Substitutions in a minibinder against a Zn-dependent hydrolase

The target is a Zn-dependent hydrolase of the beta-lactamase fold-like protein.

Target sequence: MTNLTPTGLRVTWYGHAAFKLEGSGHRVILDPYRSPDSGGYEPIDDSADVVVVSHENDRYHSHLGQIRPPFTVLRGLEFPPDGVEFGGVRFHAQRVFESPARRPEEAVTILDFTLGGVRVLFLGDLGHPLEPDQLAGLRGCDLALVPAGGPPTLALEDLRDLLVELKPRHVVPMHYLTPRINLKLQPLDVFLSLVRPLGWPIRHANGPSLIVPAPETNATSSTPPEIHILTHLR

Starting binder sequence: VREATAERASYGRLRVRLRDDDDDSARFLFVYEDDVNDDDRNLRVLIDGRPEWVRVRRSDDPDSFRVRYRDRTYRVRILD

Co-folded model of the target and the binder:
Amino acid sequence: MTNLTPTGLRVTWYGHAAFKLEGSGHRVILDPYRSPDSGGYEPIDDSADVVVVSHENDRYHSHLGQIRPPFTVLRGLEFPPDGVEFGGVRFHAQRVFESPARRPEEAVTILDFTLGGVRVLFLGDLGHPLEPDQLAGLRGCDLALVPAGGPPTLALEDLRDLLVELKPRHVVPMHYLTPRINLKLQPLDVFLSLVRPLGWPIRHANGPSLIVPAPETNATSSTPPEIHILTHLR
Amino acid sequence: VREATAERASYGRLRVRLRDDDDDSARFLFVYEDDVNDDDRNLRVLIDGRPEWVRVRRSDDPDSFRVRYRDRTYRVRILD
């Protein structure tokens, strides 16, 4: 049951909301986009053991046709309350909405799982502030992948306030304006202007990948979140 | 073939309203306008908060398209 080795997580950003996560001998792809219909991002054209989608949006978040088979598909909106197990990893999904109107046809999920000893929250297309009981279950994650482009996702002031509540050890912004997206999103600098006053370190990876270590058991309680800026691989 | 409507929404989407003859309630889904203008596509969308398969297809009339949901086909008129 318990994974003994290895520890740590490699995070690779393809673009938009699409990531590859590698840890504990597993390869996971999150929310694959459809090229070229999402804009100028190139086809992901990669493999994984499992593809996990936060919601059903073939153009931007759930396109499986450019991931090289074989792989298992996990669909967050179909998870039972206890989550779904794959390869010794339990994936949870918190049902939320991609707009404040909370229409049933706009339901999405926050994905929550531990890989390589790193607890990951994938906020996906979260579109509204969370209630206190939702926040309580999500605090203390090691890595948050966050939609930093504003509407149609969460307003950027609300994202800043959420991050202050969650206090993730590491933050990677996604889902913001790049030359490759065909959505009218805010540029990264708008998000950065809102979080810079918090005094959290902002680090540029100078590439599409980051290594996130598993947390130490005796870490100081006052260590601030770190924000990591990746470049898109595609 | 049943009749349905769609309204343009933000970010290039159409909000489709499906209504059956015997049901006073409507069902809603979103599709991207570019997806219904281009090709015959099999899309996974939410209807009544549940993931469902639909097939969308361009029609001869540029102001309409077809949606197949389960064993029903709808002609969807895009409203102003």
């Amino acid at each position: 049951m318990t994974n003994l080795t290895p520890t740590g997580l490699r995070v690779t950003w393809y673009g938009h909301a699409a990531f590859k996560l590698e840890g504990s001998g597993h390869r996971v792809i999150l929310d694959p986009y459809r090229s070229p219909d999402s804009g100028g991002y190139e086809p992901i054209d990669d493999s994984a053991d499992v593809v996990v989608v936060s919601h059903e949006n073939d153009r931007y978040h759930s396109h499986l046709g450019q991931i090289r088979p074989p792989f298992t598909v996990l669909r967050g909106l179909e998870f039972p309350p206890d989550g779904v197990e794959f390869g010794g990893v339990r994936f949870h999904a918190q049902r939320v909405f991609e707009s404040p109107a909370r229409r049933p046809e706009e339901a999405v999920t926050i994905l929550d799982f531990t890989l390589g000893g790193v607890r990951v929250l994938f906020l996906g297309d979260l579109g509204h502030p969370l209630e206190p009981d939702q926040l309580a279950g999500l605090r203390g994650c090691d890595l948050a992948l966050v939609p930093a482009g504003g509407p149609p996702t969460l307003a950027l002031e609300d994202l800043r306030d959420l991050l202050v509540e969650l206090k993730p050890r590491h933050v990677v912004p996604m889902h913001y304006l790049t030359p490759r997206i065909n959505l009218k999103l805010q540029p990264l600098d708008v998000f950065l202007s809102l979080v810079r006053p918090l005094g959290w370190p902002i680090r540029h990876a100078n590439g599409p990948s980051l290594i996130v270590p598993a947390p130490e058991t005796n870490a100081t309680s006052s260590t601030p979140p770190e924000i990591h800026i990746l470049t898109h691989l595609r | 073939v049943r009749e349905a409507t769609a309204e343009r929404a933000s970010y290039g989407r159409l909000r489709v309203r499906l209504r059956d003859d015997d049901d006073d309630s409507a069902r809603f889904l979103f599709v991207y306008e570019d997806d219904v203008n281009d090709d015959d596509r099999n899309l996974r969308v939410l209807i009544d908060g549940r993931p469902e398969w639909v097939r969308v297809r361009r029609s001869d009339d540029p102001d309409s398209f077809r949606v197949r949901y389960r064993d029903r086909t709808y002609r969807v008129r895009i409203l102003d």

All structures here, and every gain, loss or lack of change, are computed rather than measured.

Round 1 makes Phe28Tyr and Leu46Asn in the binder, and the result ranks higher than the starting design. On strand 4, Leu46 lies against target Leu77, Glu105 and Ala107. Asn46 still meets Leu77 and Glu105 and adds hydrogen bonds to the target backbone at Pro104, Glu105 and Ala107, which a leucine side chain cannot make. Tyr28, on strand 3, rests on target Glu105 as Phe28 does. The new bonds plausibly explain the gain, though neither substitution is tested alone. Both are carried into the working design.

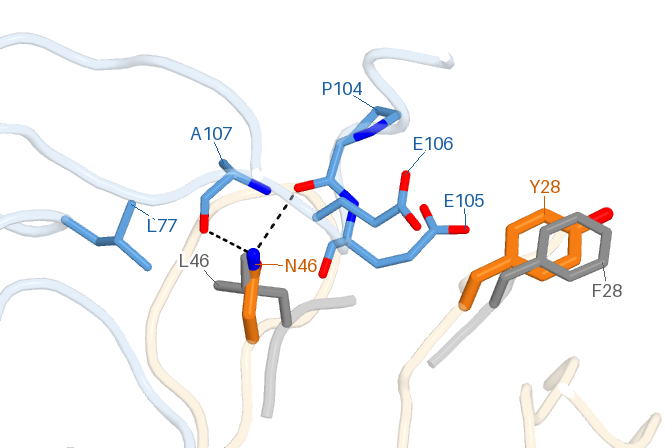
Leu46Asn and Phe28Tyr near target Leu77, Pro104, Glu105, Glu106 and Ala107, with old side chains in gray, new ones in orange and target residues in blue. These views use one predicted model apiece and draw its polar contacts as dashes; only those that persist from model to model count as bonds in the text.

Round 2 tries Arg13Gln with Arg15Gln and comes out behind the working design in the prediction. These strand 2 arginines form salt bridges with target Glu98 and Glu105, respectively. Gln13 finds no lasting partner, while Gln15 hydrogen-bonds to Glu105. Removing the positive charge near target Arg103 apparently does not make up for the lost ion pairs.

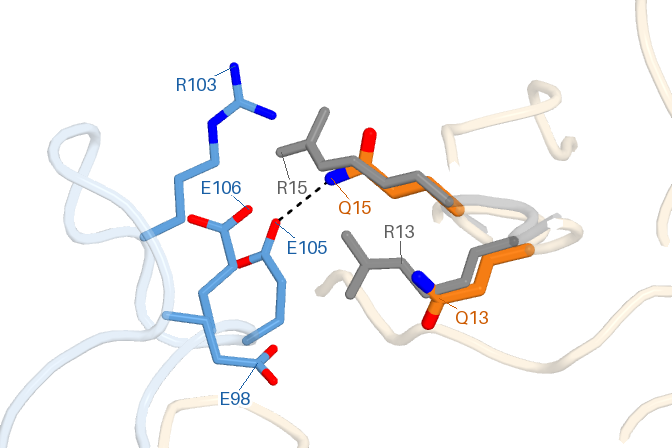
Arg15Gln and Arg13Gln with target Glu98, Arg103, Glu105 and Glu106.

In round 3, Asp35Ser and Leu43His rank worse. Asp35, on helix 1, pairs with target Arg34 and Arg59, whereas the uncharged serine only grazes Arg59. On strand 4, His43 gives up the leucine's contact with target Asp58. Binder Asp34 picks up a salt bridge to Arg59, but this seems too little to compensate.

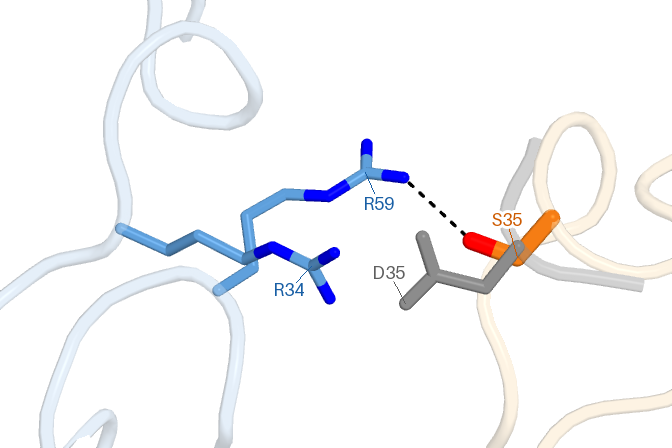
Asp35Ser with target Arg34 and Arg59.

Round 4 combines Arg13Phe with Arg41Gln, for a large predicted loss. The variant cannot be placed reliably on the target, so its contacts are unknown. Phenylalanine cannot reproduce the salt bridge from Arg13 to target Glu98, which may outweigh any relief from removing the strand 4 charge of Arg41 near target Arg34.

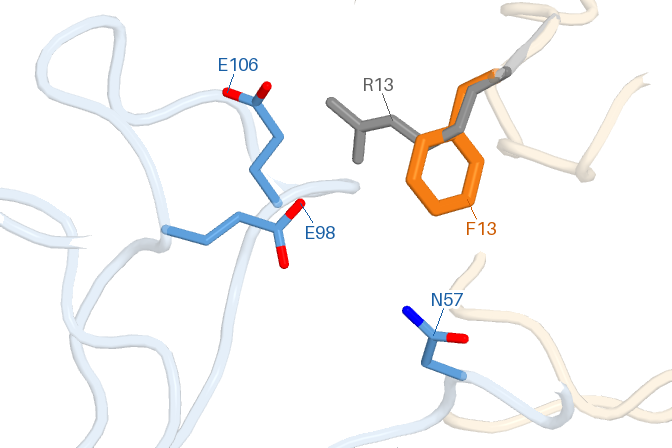
Arg13Phe laid onto the earlier design's pose, with target Asn57, Glu98 and Glu106.

With Arg13Leu and Arg44Phe, round 5 ranks far lower, and the binder's placement is again uncertain. In the working design, Arg44 on strand 4 lies against target Glu56 and Arg75 and pairs with Glu78. Hydrophobic replacements can supply neither that salt bridge nor the one from Arg13 to target Glu98, a likely reason for the loss.

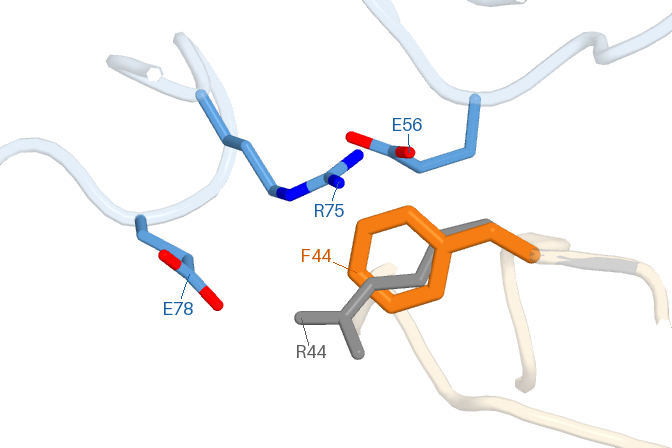
Arg44Phe laid onto the earlier design's pose, with target Glu56, Arg75 and Glu78.

Round 6 brings Tyr11Ile and Phe30Asp, which come out far behind in the prediction. Loop residue 11 trades target Pro151 and Pro152 for Lys184. On strand 3, Phe30 covers target Glu105 and Glu106, while Asp30 holds no contact. Replacing a broad ring with a negative charge beside these glutamates is probably costly, though the isoleucine may contribute.

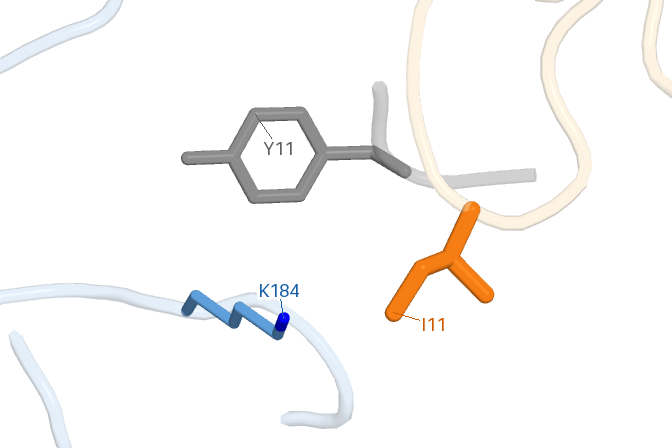
Tyr11Ile with target Lys184, the old binder laid onto the new pose.

Tyr11Leu and Asp48Asn, in round 7, rank about level with the working design. Leu11 sits against target Pro152 and Leu183 instead of Pro151 and Pro152, exchanging one nonpolar contact for another. Loop residue 48 stays peripheral, brushing target Pro104 as aspartate and also Glu105 as asparagine. Neither substitution is kept.

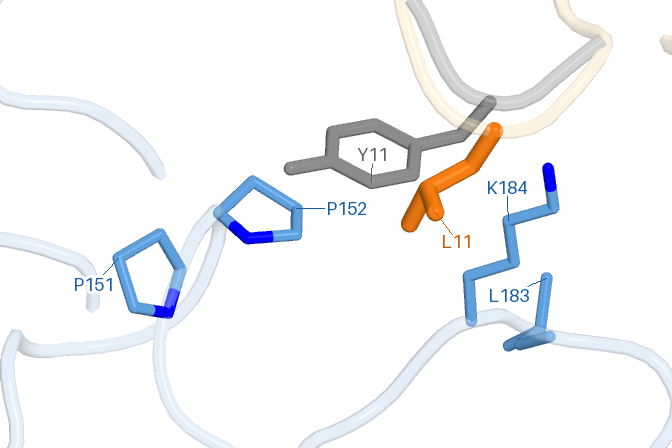
Tyr11Leu with target Pro151, Pro152, Leu183 and Lys184.

Round 8 pairs Leu29Val with Pro51Leu and ranks much worse. Residue 29, on strand 3, only skims target Glu105 in either form. On strand 5, Leu51 retains the proline's contacts with target Glu56, Leu77 and Glu78 but not Arg75. Binder Arg44 also leaves Arg75, and binder Asn46 loses Leu77 and its hydrogen bond to the Glu105 backbone. The longer leucine may be displacing its neighbours, although an effect of Val29 on the fold cannot be excluded.

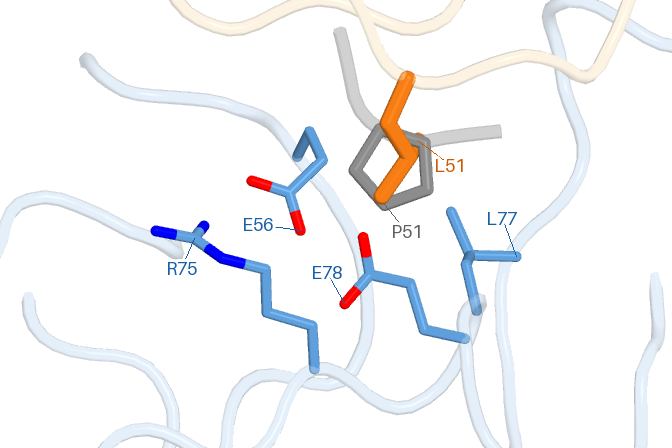
Pro51Leu with target Glu56, Arg75, Leu77 and Glu78.

Round 9, Tyr32Met with Arg41Asp, gives a predicted loss. On strand 3, Tyr32 lies against target Asn57, Arg59 and Tyr60 and hydrogen-bonds to Asn57. Methionine keeps Arg59 and Tyr60 but, lacking the hydroxyl, cannot make that bond. Asp41 could in principle pair with target Arg34, yet it forms no stable contact to offset the loss.

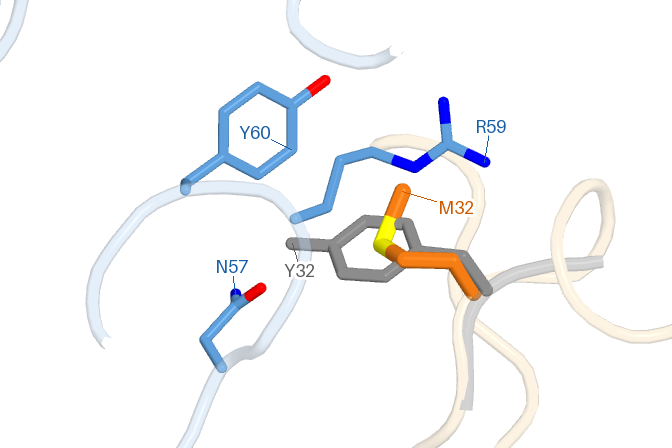
Tyr32Met with target Asn57, Arg59 and Tyr60.

Round 10 introduces Tyr11Gln and Pro51Val, and the variant ranks better. Where Tyr11 rests on target Pro151 and Pro152, Gln11 runs along Pro152, Leu183 and Lys184 and hydrogen-bonds to the Lys184 backbone. Val51 touches the same target residues as Leu51 does, but binder Asn46 keeps its bonds, perhaps because valine is shorter and suits a strand. Binder Arg44 loses target Glu56 and its salt bridge to Glu78, and binder Asp48 now lies near the like charge of target Glu105. The new backbone bond may outweigh these costs, though the credit cannot be divided. Both substitutions join the working design.

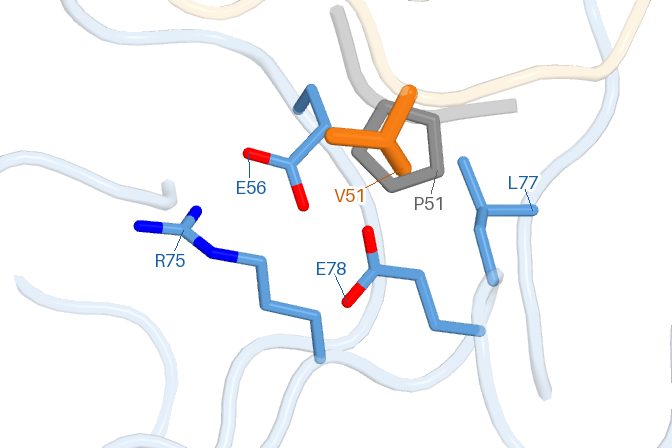
Pro51Val with target Glu56, Arg75, Leu77 and Glu78.

In round 11, Ser10Arg and Asp21Pro leave the ranking essentially unchanged. On strand 1, Arg10 makes fuller contact with target Pro152 than serine does but forms no salt bridge. Loop residue 21 stays out of the interface either way. Neither is carried forward.

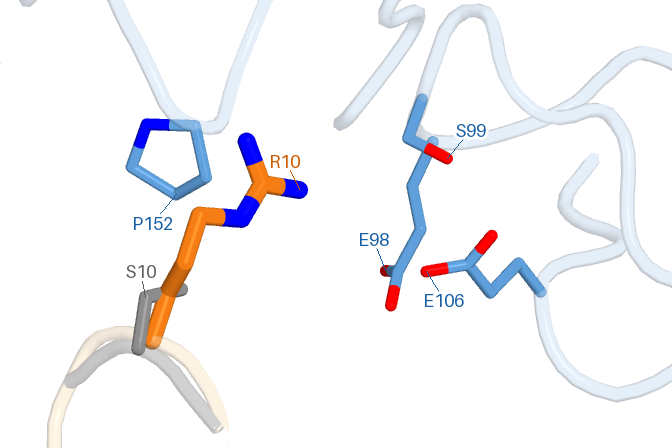
Ser10Arg with target Glu98, Ser99, Glu106 and Pro152.

Gln11His and Tyr32Asp rank lower in round 12. His11 keeps target Pro152 and Leu183 but loses Lys184, including the backbone hydrogen bond. Asp32 gives up target Asn57 and Tyr60 for a salt bridge to Arg59. Binder Asp34 also pairs with Arg59 while binder Asp35 lets go of it, so the added acid seems mainly to reshuffle partners around the same arginine.

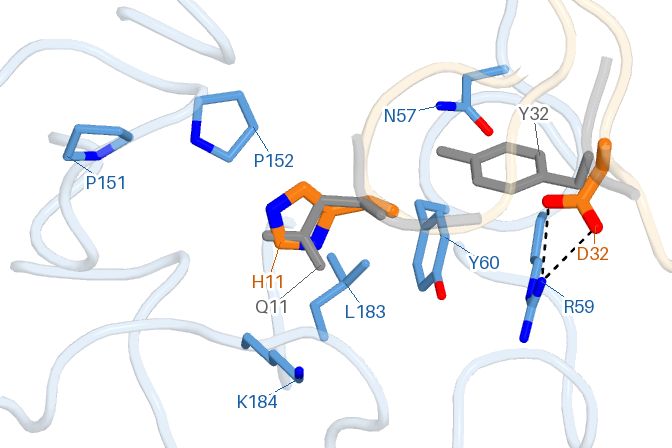
Gln11His and Tyr32Asp with target Asn57, Arg59, Tyr60, Pro151, Pro152, Leu183 and Lys184.

Round 13 puts Phe30Leu alongside Tyr32Asp and comes out behind in the prediction. The smaller Leu30 reaches target Glu105 but not Glu106, which pairs with binder Arg15 instead. Asp32 repeats its exchange at target Arg59, and binder Gln11 loses its hold on target Lys184. Shrinking both aromatic side chains probably leaves strand 3 fitting less closely.

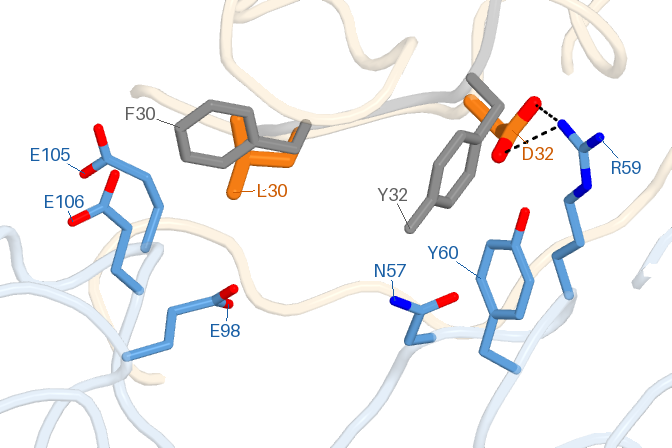
Tyr32Asp and Phe30Leu with target Asn57, Arg59, Tyr60, Glu98, Glu105 and Glu106.

Round 14 tests Tyr32Asp with Asp48Asn, and the outcome is a predicted loss. Asp32 again pairs with target Arg59 at the expense of Asn57 and Tyr60. Asn48 removes the like charge near target Glu105 but makes only glancing contact. Since Asp48Asn is part of a neutral pair in round 7, the missing tyrosine is the likelier cause.

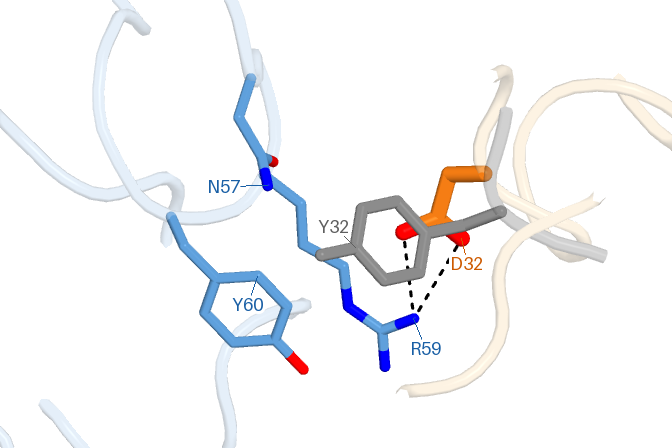
Tyr32Asp with target Asn57, Arg59 and Tyr60.

Ser10Arg and Asp48Asn together, in round 15, rank no differently to speak of. Arg10 grazes target Pro151 rather than Pro152, and Asn48 brushes target Pro104 and Glu105. The repulsion between binder Asp48 and Glu105 therefore appears to cost little. The working design stays as it is.

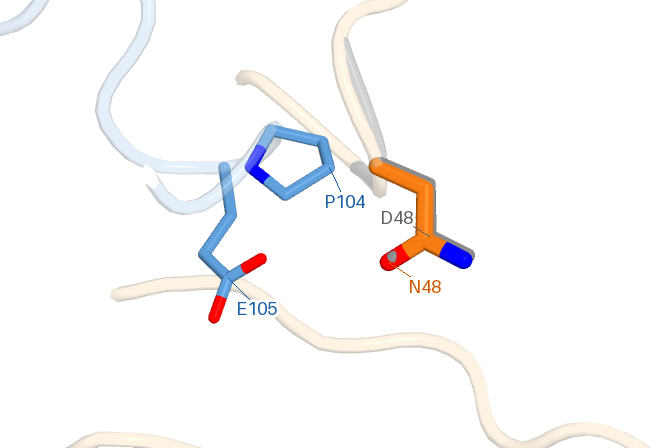
Asp48Asn with target Pro104 and Glu105.

Round 16 combines Ser10Arg with Leu29Phe and ranks about the same. Arg10 leans on target Pro152, and Phe29, like the leucine, scarcely reaches target Glu105. Extra bulk at these marginal positions seems to add nothing, and neither substitution is kept.

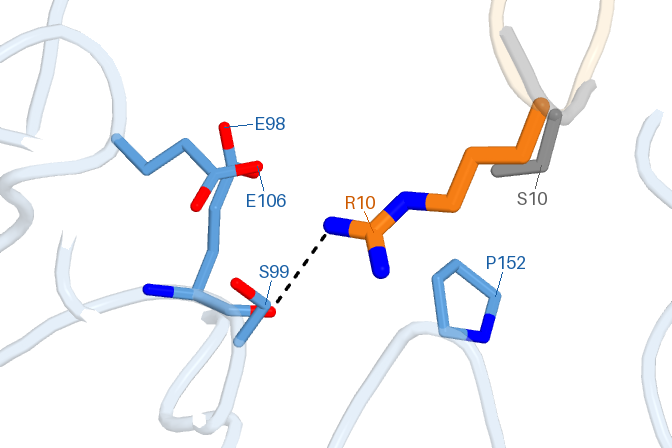
Ser10Arg beside target Glu98, Ser99, Glu106 and Pro152.

The best design overall is the one from round 10, carrying Tyr11Gln, Phe28Tyr, Leu46Asn and Pro51Val. It ranks higher than the start, and its interface is predicted with confidence.

Final binder sequence: VREATAERASQGRLRVRLRDDDDDSARYLFVYEDDVNDDDRNLRVNIDGRVEWVRVRRSDDPDSFRVRYRDRTYRVRILD

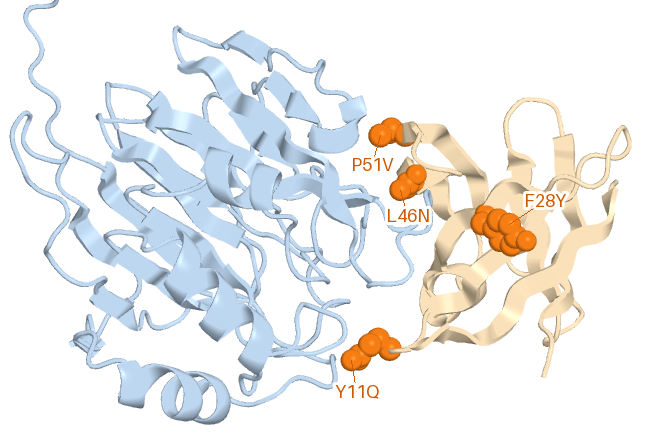
The whole final complex, with the target in pale blue, the binder in pale orange and side chains that differ from the start as orange spheres.

Against this target, the predictions favor amide side chains that reach exposed backbone: binder Asn46 at target Pro104, Glu105 and Ala107, and binder Gln11 at target Lys184. They favor aromatic rings along strand 3, with Tyr28 and Phe30 over the target's Glu105 and Glu106 region and Tyr32 against target Asn57, Arg59 and Tyr60. Complementary charges are retained too, with binder Arg13 and Arg15 facing target Glu98 and Glu105, and binder Asp35 facing target Arg34 and Arg59. A compact valine at binder position 51 fits beside target Glu56, Leu77 and Glu78.

The predictions disfavor variants that replace Arg13, put an acid at binder position 30 or 32, or place leucine at 51. Removing like charges at binder positions 15, 41 or 48 brings no predicted gain in the pairs tried, and positions 10, 21 and 48 appear tolerant. Because substitutions always come in pairs, these preferences for individual positions remain inferences.